# Designing a minibinder for photoactive yellow protein

The target is photoactive yellow protein, a small bacterial blue-light sensor. The site is a surface made mostly of loops, bordered by a strand and a short helix, and the binder is a helical protein of 79 residues.

Target sequence: MKLNGPLPFADPALGARLPAVSAGTLDELDYGVVEMDSAGVVLRYNRTESNFSGLNAEQVVGRHFFRDVAPCSNNRRVAQRYEQSALDETIDYVFSLRMKPTPVTLRMLKLATAPTMYLLVQWP

Starting binder: EEYIEKALKDKEALRKFVYYLYYKLKGEEYKKAVKKFVKAMNKRFGSNMDPEGMAYQFKQAKSPEQKLAFLLAILANLQ

Predicted structure:
Amino acid sequence: MKLNGPLPFADPALGARLPAVSAGTLDELDYGVVEMDSAGVVLRYNRTESNFSGLNAEQVVGRHFFRDVAPCSNNRRVAQRYEQSALDETIDYVFSLRMKPTPVTLRMLKLATAPTMYLLVQWP
Amino acid sequence: EEYIEKALKDKEALRKFVYYLYYKLKGEEYKKAVKKFVKAMNKRFGSNMDPEGMAYQFKQAKSPEQKLAFLLAILANLQ
């Protein structure tokens, strides 16, 4: 596993690489990162996601993402996809945090053996 | 007050419902109406959006146009 290389949004190994990435490096990525435990509780929330969503990490970490932070994404296209044992799906979506509908690309990542799962957000 | 079924199927009915929510309903009546609408969306589209959390988010809209844009985006995602 290559920890020091670039982390492009579409990297096929990104789900395996992200757990070892430092908070500082996560904050430098040009896409949003929401890291959750297997129950959907937010563990990390990077600077890019905070900047575009208008929510800072202390408002989000420790809360259930799909129940509490982004309830409008608790649907068949996003939250229900994480019911699978493994997940790597990318969709076009309209993210509506803070009542501002914004077209984004979502990449949803879950490795069968990992304790964490990810929602990655490519903002326009 | 109870244009929910029509609002799910017709954009102009949705606009009227949103303006009614924004200008005519307050407090518990507002929250009750939003929760009913969210439950109807969940039933129609097989989603699990929390009615209480959605009512909180709806309250953040600063204009009826913002609230309508929000609901249209949600409905488009659910289709």

Nothing here was measured: every structure and outcome is a computed prediction. Each candidate carries one or more substitutions in the binder and is compared with the current lead, the best design up to that point.

## Helix 3 and the adjoining loop

What does reversing a charge with K36E do? Binder K36, in helix 3, has no consistent contact with the target. The candidate ranks far lower than the starting design. It cannot be placed reliably on the target, a result the contacts do not explain.

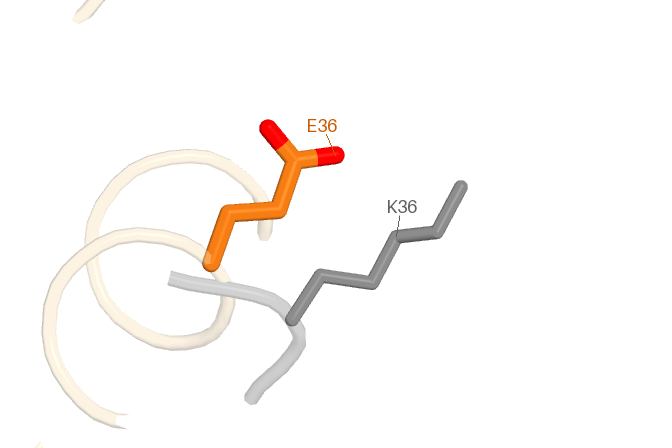
K36E, with no target residue near enough to draw; in the close-ups, old side chains are gray, new ones orange and target residues blue. Each close-up shows one of several predicted models, with close polar atoms joined by dashes; only those that persist from model to model count as bonds in the text.

How does M49N/M54F/F58V fare? Binder M49, in the loop after helix 3, and M54, in helix 4, both lie against target P71 and C72. M49 also shares a backbone hydrogen bond with target N74, while binder F58 grazes target M99. This candidate underperforms badly in silico, with no dependable binding pose. Disturbing both methionines may spoil their nonpolar contact, but no single substitution can be blamed here.

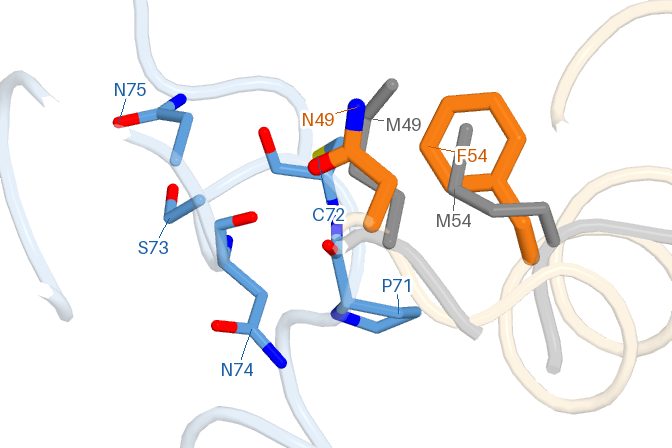
M49N and M54F, overlaid on the earlier design's pose, with target residues P71 through N75.

Can a smaller nonpolar residue serve in F45V? Binder F45 ends helix 3, and its backbone hydrogen-bonds to target R76. The candidate is predicted to bind much worse, and its placement becomes uncertain. Valine offers the same backbone groups, so the ring may matter indirectly, perhaps by holding the helix end in position.

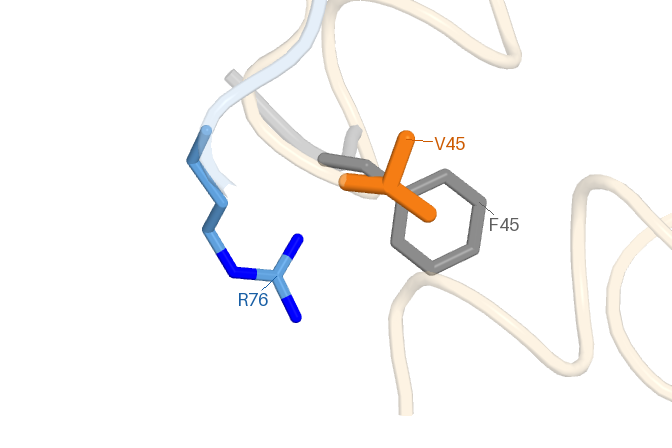
F45V beside target R76.

## Around target M99 and R76

What follows from K67L in helix 5? Binder K67 only brushes target M99. The candidate ranks higher and becomes the current lead. Leucine touches M99 just as lightly, but binder N77 gains a backbone hydrogen bond to target R77 and a contact with target V94. Leucine favors helices and may help seat this one, an indirect effect.

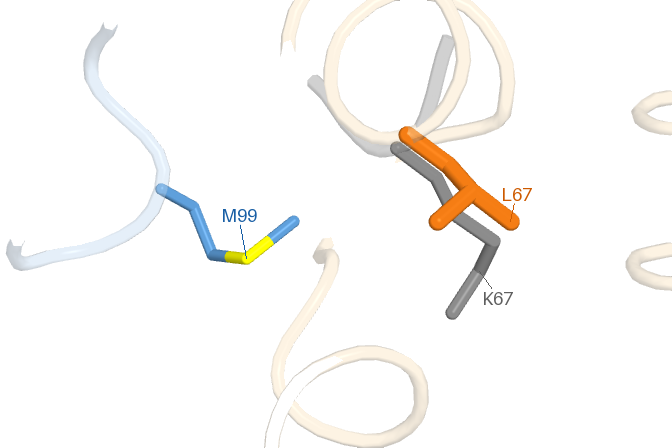
K67L beside target M99.

Does an acidic side chain suit the loop, as in S47D? Binder S47 rests against target N75. The candidate ranks far below the current lead. Aspartate keeps that contact and adds a salt bridge and a backbone-directed hydrogen bond to target R76, while binder Q57 bonds to the backbone of target S96. However, binder G46 loses its hydrogen bond to target Q80, and binder N48 loses its bonds to target N74. The new charge pair seems to pull the loop out of a more valuable arrangement.

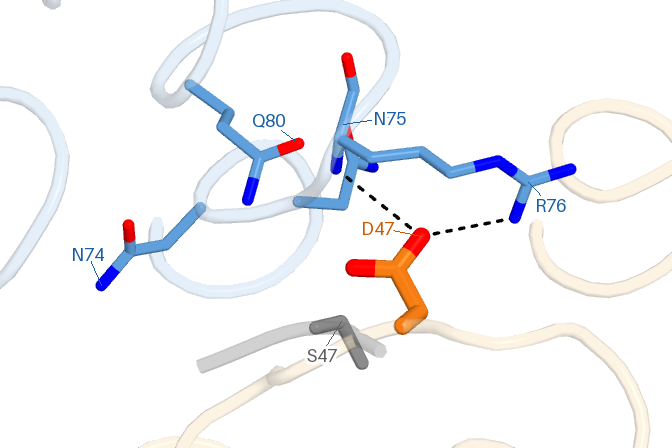
S47D with target N74, N75, R76 and Q80.

What about adding bulk with A61V? Binder A61, in the loop before helix 5, is in slight contact with target M99. Predicted binding is much worse. Valine presses more fully against M99, but binder Q66 stops doing so, suggesting that the branched side chain crowds out an existing partner.

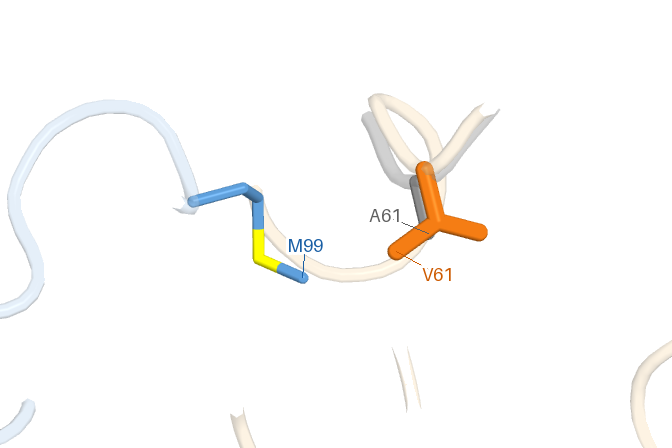
A61V beside target M99.

## Helix 4 and target P71 and C72

How does the polar exchange M54Q turn out? Binder M54 covers part of target P71 and C72. The candidate underperforms the current lead by a wide margin in silico. Glutamine only skims those residues, binder Q57 loses contact with P71, and the backbone bond between binder M49 and target N74 disappears. Although similar in length to methionine, glutamine is probably too polar for this patch.

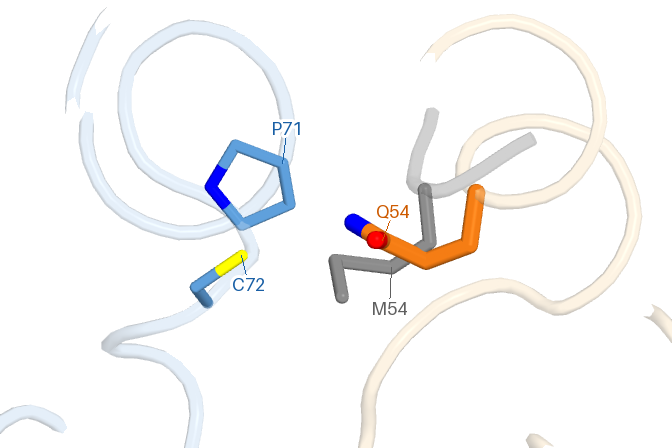
M54Q with target P71 and C72.

What happens when G53S adds a small side chain to helix 4? Binder G53 makes only a glancing contact with target P71. This candidate outperforms the current lead in silico and replaces it. Serine fits against P71 and hydrogen-bonds to the backbone of target R67, and binder D50 now contacts R67 too. A small hydroxyl-bearing side chain appears to fill spare room while finding a polar partner.

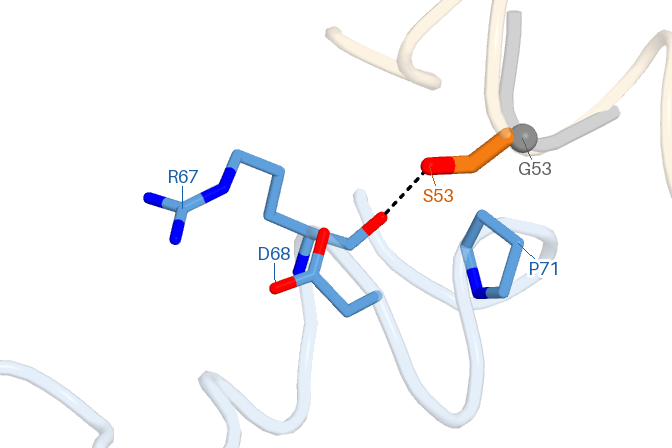
G53S with target R67, D68 and P71.

How does M54F do on its own? Binder M54 again starts out against target P71 and C72. The candidate ranks much lower. Phenylalanine keeps the contact with C72 but not with P71. Taken with M54Q, this suggests that the position needs both nonpolar character and the flexible, unbranched shape of methionine.

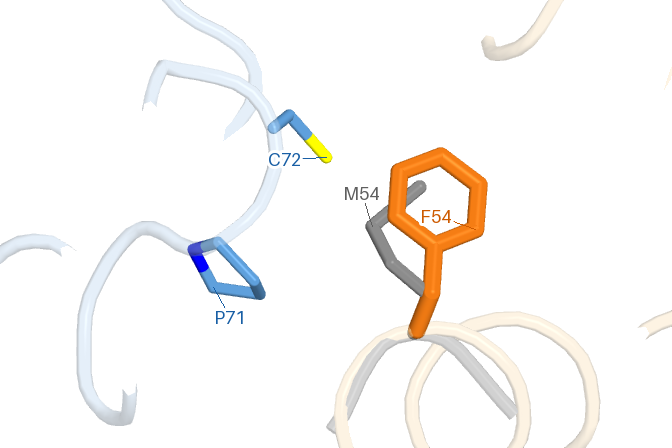
M54F with target P71 and C72.

What is the effect of M49F/Q57E/L67F? Binder M49 contacts target P71, C72 and N74, with a backbone bond to N74. Binder Q57 lies against P71, and binder L67 grazes target M99. The combination is predicted to bind far worse, and no reliable complex emerges. A rigid ring at 49 may fit poorly, but the new charge at 57 or the ring at 67 could also be responsible.

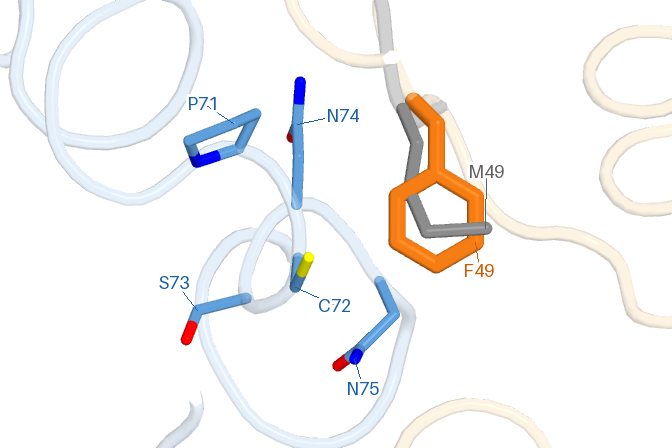
M49F with target residues P71 through N75.

## The margins of the interface

Does K6R in helix 1 matter? Binder K6 forms no lasting contact with the target. The ranking is essentially unchanged, so the current lead stays. Arginine finds no partner either, as might be expected of a like-for-like exchange away from the site.

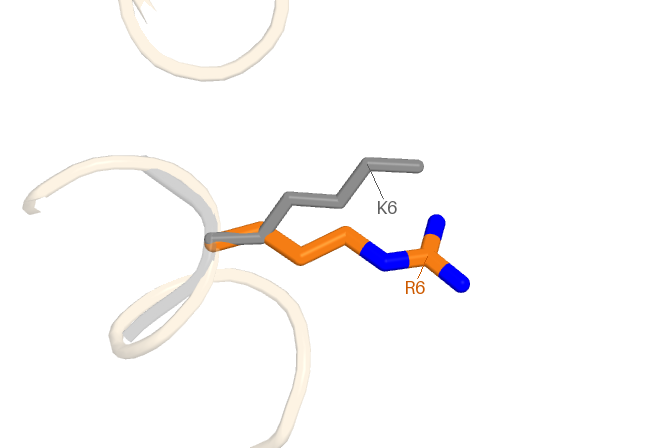
K6R, with no target residue near enough to draw.

And the same exchange in the loop before helix 5, K62R? Binder K62 likewise has no regular partner on the target. The candidate performs about equally in silico and is not kept. Arginine preserves the charge and adds no steady contact.

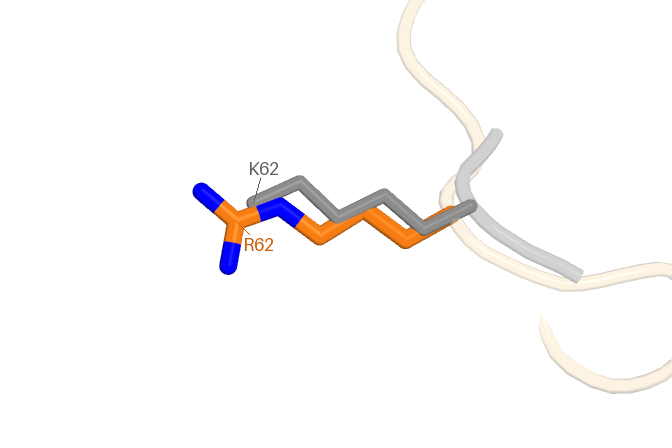
K62R, with no target residue close enough to show.

What comes of V18A/E52D/A76L? These binder residues, in helices 2, 4 and 5 respectively, have no persistent target contacts. The candidate ranks level with the current lead, which is retained. L76 just reaches target V94, and binder Q57 and Q66 hydrogen-bond to the backbones of target V69 and M99, respectively. Extra contacts in a model need not bring a net gain.

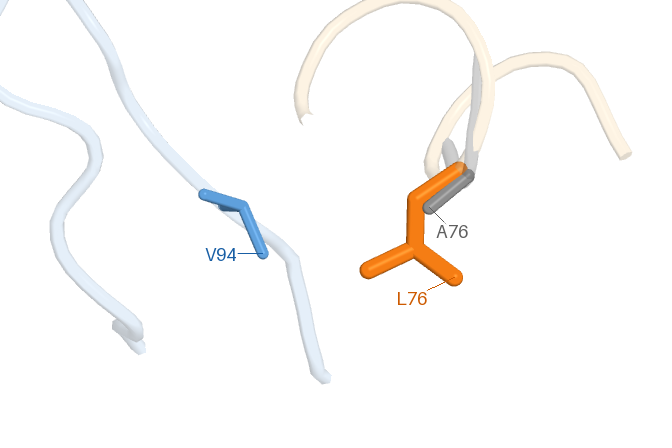
A76L beside target V94.

Where does E2S/K11P/F58M land? In the current lead, none of binder E2 near the chain's start, K11 in helix 2 or F58 in helix 4 touches the target consistently. The candidate is predicted to bind better and takes over as the current lead. S2 and P11 stay clear of the target, M58 brushes target M99, and binder Q57 gains a hydrogen bond to the backbone of target V69. Flexible methionine may let helix 4 settle, but the gain belongs to the three substitutions together.

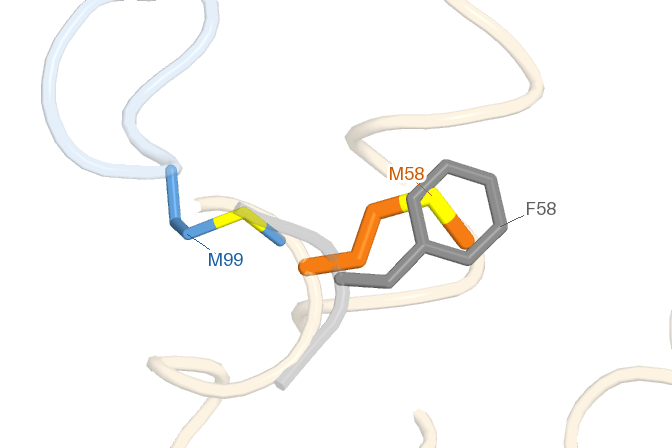
F58M beside target M99.

## The loop along target N74 and its neighboring helices

What does a positive charge do in N48K? Binder N48 hydrogen-bonds to target N74 through its backbone. Predicted binding stays about the same, and the substitution is not carried forward. Lysine preserves those bonds and adds a salt bridge to target E83. The backbone probably does the main work here, and a charge pair exposed to water may add little.

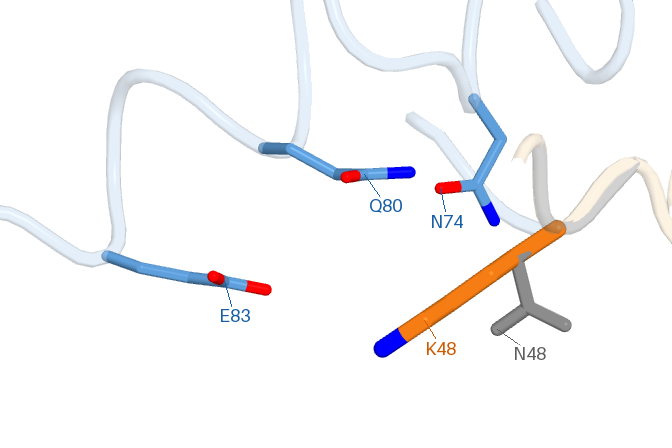
N48K with target N74, Q80 and E83.

And a positive charge one position along, M49R? Binder M49 nestles against target P71 and C72. The candidate ranks far lower, with no trustworthy placement on the target. Arginine is long and flexible like methionine, but its charged tip is probably ill suited to this nonpolar spot.

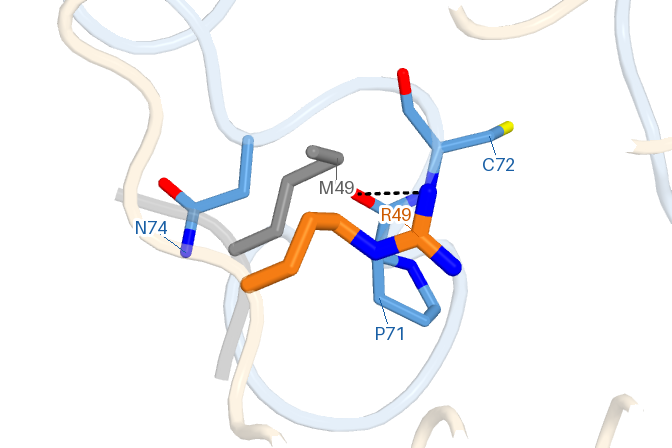
M49R with target P71, C72 and N74.

How does an aromatic ring fare in Q60F? Binder Q60, in helix 4, lightly touches target M99. The candidate roughly ties with the current lead and does not replace it. Phenylalanine gets no firmer hold on M99, and binder N77 loses its backbone bond to target R77. The ring seems too peripheral to help.

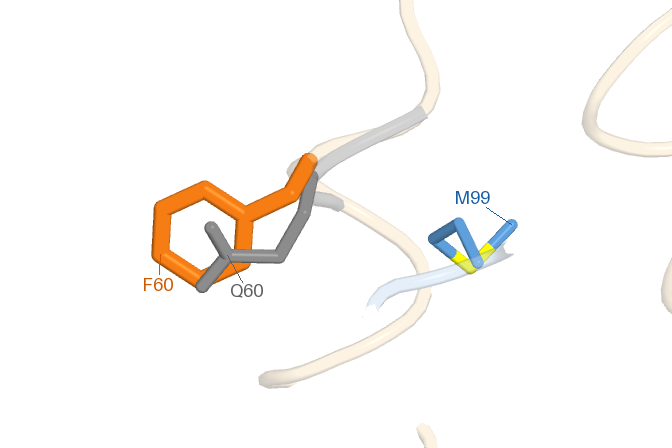
Q60F beside target M99.

What results from G46Q/S47R/L78I? The backbone of binder G46 bonds to target Q80, while binder S47 and L78, the latter in helix 5, both contact target N75. The candidate underperforms heavily in silico and has no well-defined pose. Larger side chains may distort the loop, and arginine could be repelled by target R76, but the individual effects cannot be separated.

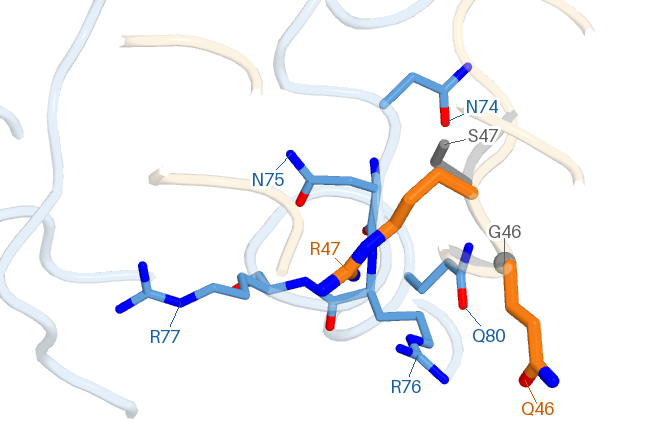
S47R and G46Q, overlaid on the earlier design's pose, with target N74 through R77 and Q80.

How does G46S/F70A/L78Y compare? Binder G46 bonds to target Q80, binder F70 in helix 5 spans target S96 and M99, and binder L78 meets target N75. The candidate ranks lower and is set aside. S46 keeps the Q80 bond and touches target R76, Y78 stays against N75, and A70 reaches only M99. Binder M58 and I74 gain contacts with M99 and S96, respectively, while binder Q66 no longer lies against M99. The neighbors may only partly make up for the missing ring, though any of the substitutions could contribute.

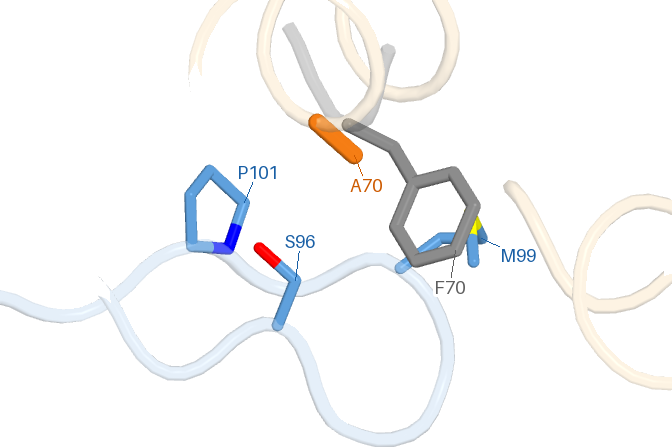
F70A with target S96, M99 and P101.

## The whole interface

The best design carries E2S/K11P/G53S/F58M/K67L. It ranks far higher than the starting binder, and its interface is predicted with confidence.

Final binder: ESYIEKALKDPEALRKFVYYLYYKLKGEEYKKAVKKFVKAMNKRFGSNMDPESMAYQMKQAKSPEQLLAFLLAILANLQ

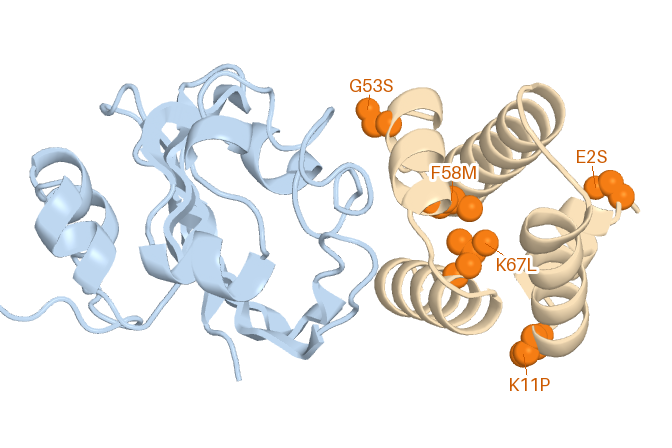
The final complex, with the target pale blue, the binder pale orange and side chains that differ from the start as orange spheres.

The predictions favor flexible, nonpolar methionines at binder positions 49 and 54, covering target P71 and C72. Beside them, a small serine at 53 and glutamine at 57 contact P71 and hydrogen-bond to the backbones of target R67 and V69, respectively. Binder residues 45 to 48 supply backbone bonds to target R76, Q80 and N74. This stretch does best with its phenylalanine at 45 and serine at 47, with glycine retained at 46 and either asparagine or lysine at 48.

In helix 5, the modelled interface uses nonpolar F70, A73, I74 and L78 against target S96, M99, V94, P101, C72 and N75, with polar Q66 and N77 bonding to the target's backbone. Most of these positions were never varied alone, so their preferences are less certain. Leucine is favored over lysine at 67, while methionine at 58 is supported only as part of a combination.

The predictions argue against arginine at binder position 49, glutamine or phenylalanine at 54, aspartate at 47, valine at 45 or 61, and, for reasons the contacts leave open, glutamate at 36. Neither added salt bridge improves predicted binding. What does best in silico is a close nonpolar fit at target P71 and C72, framed by hydrogen bonds involving the backbone.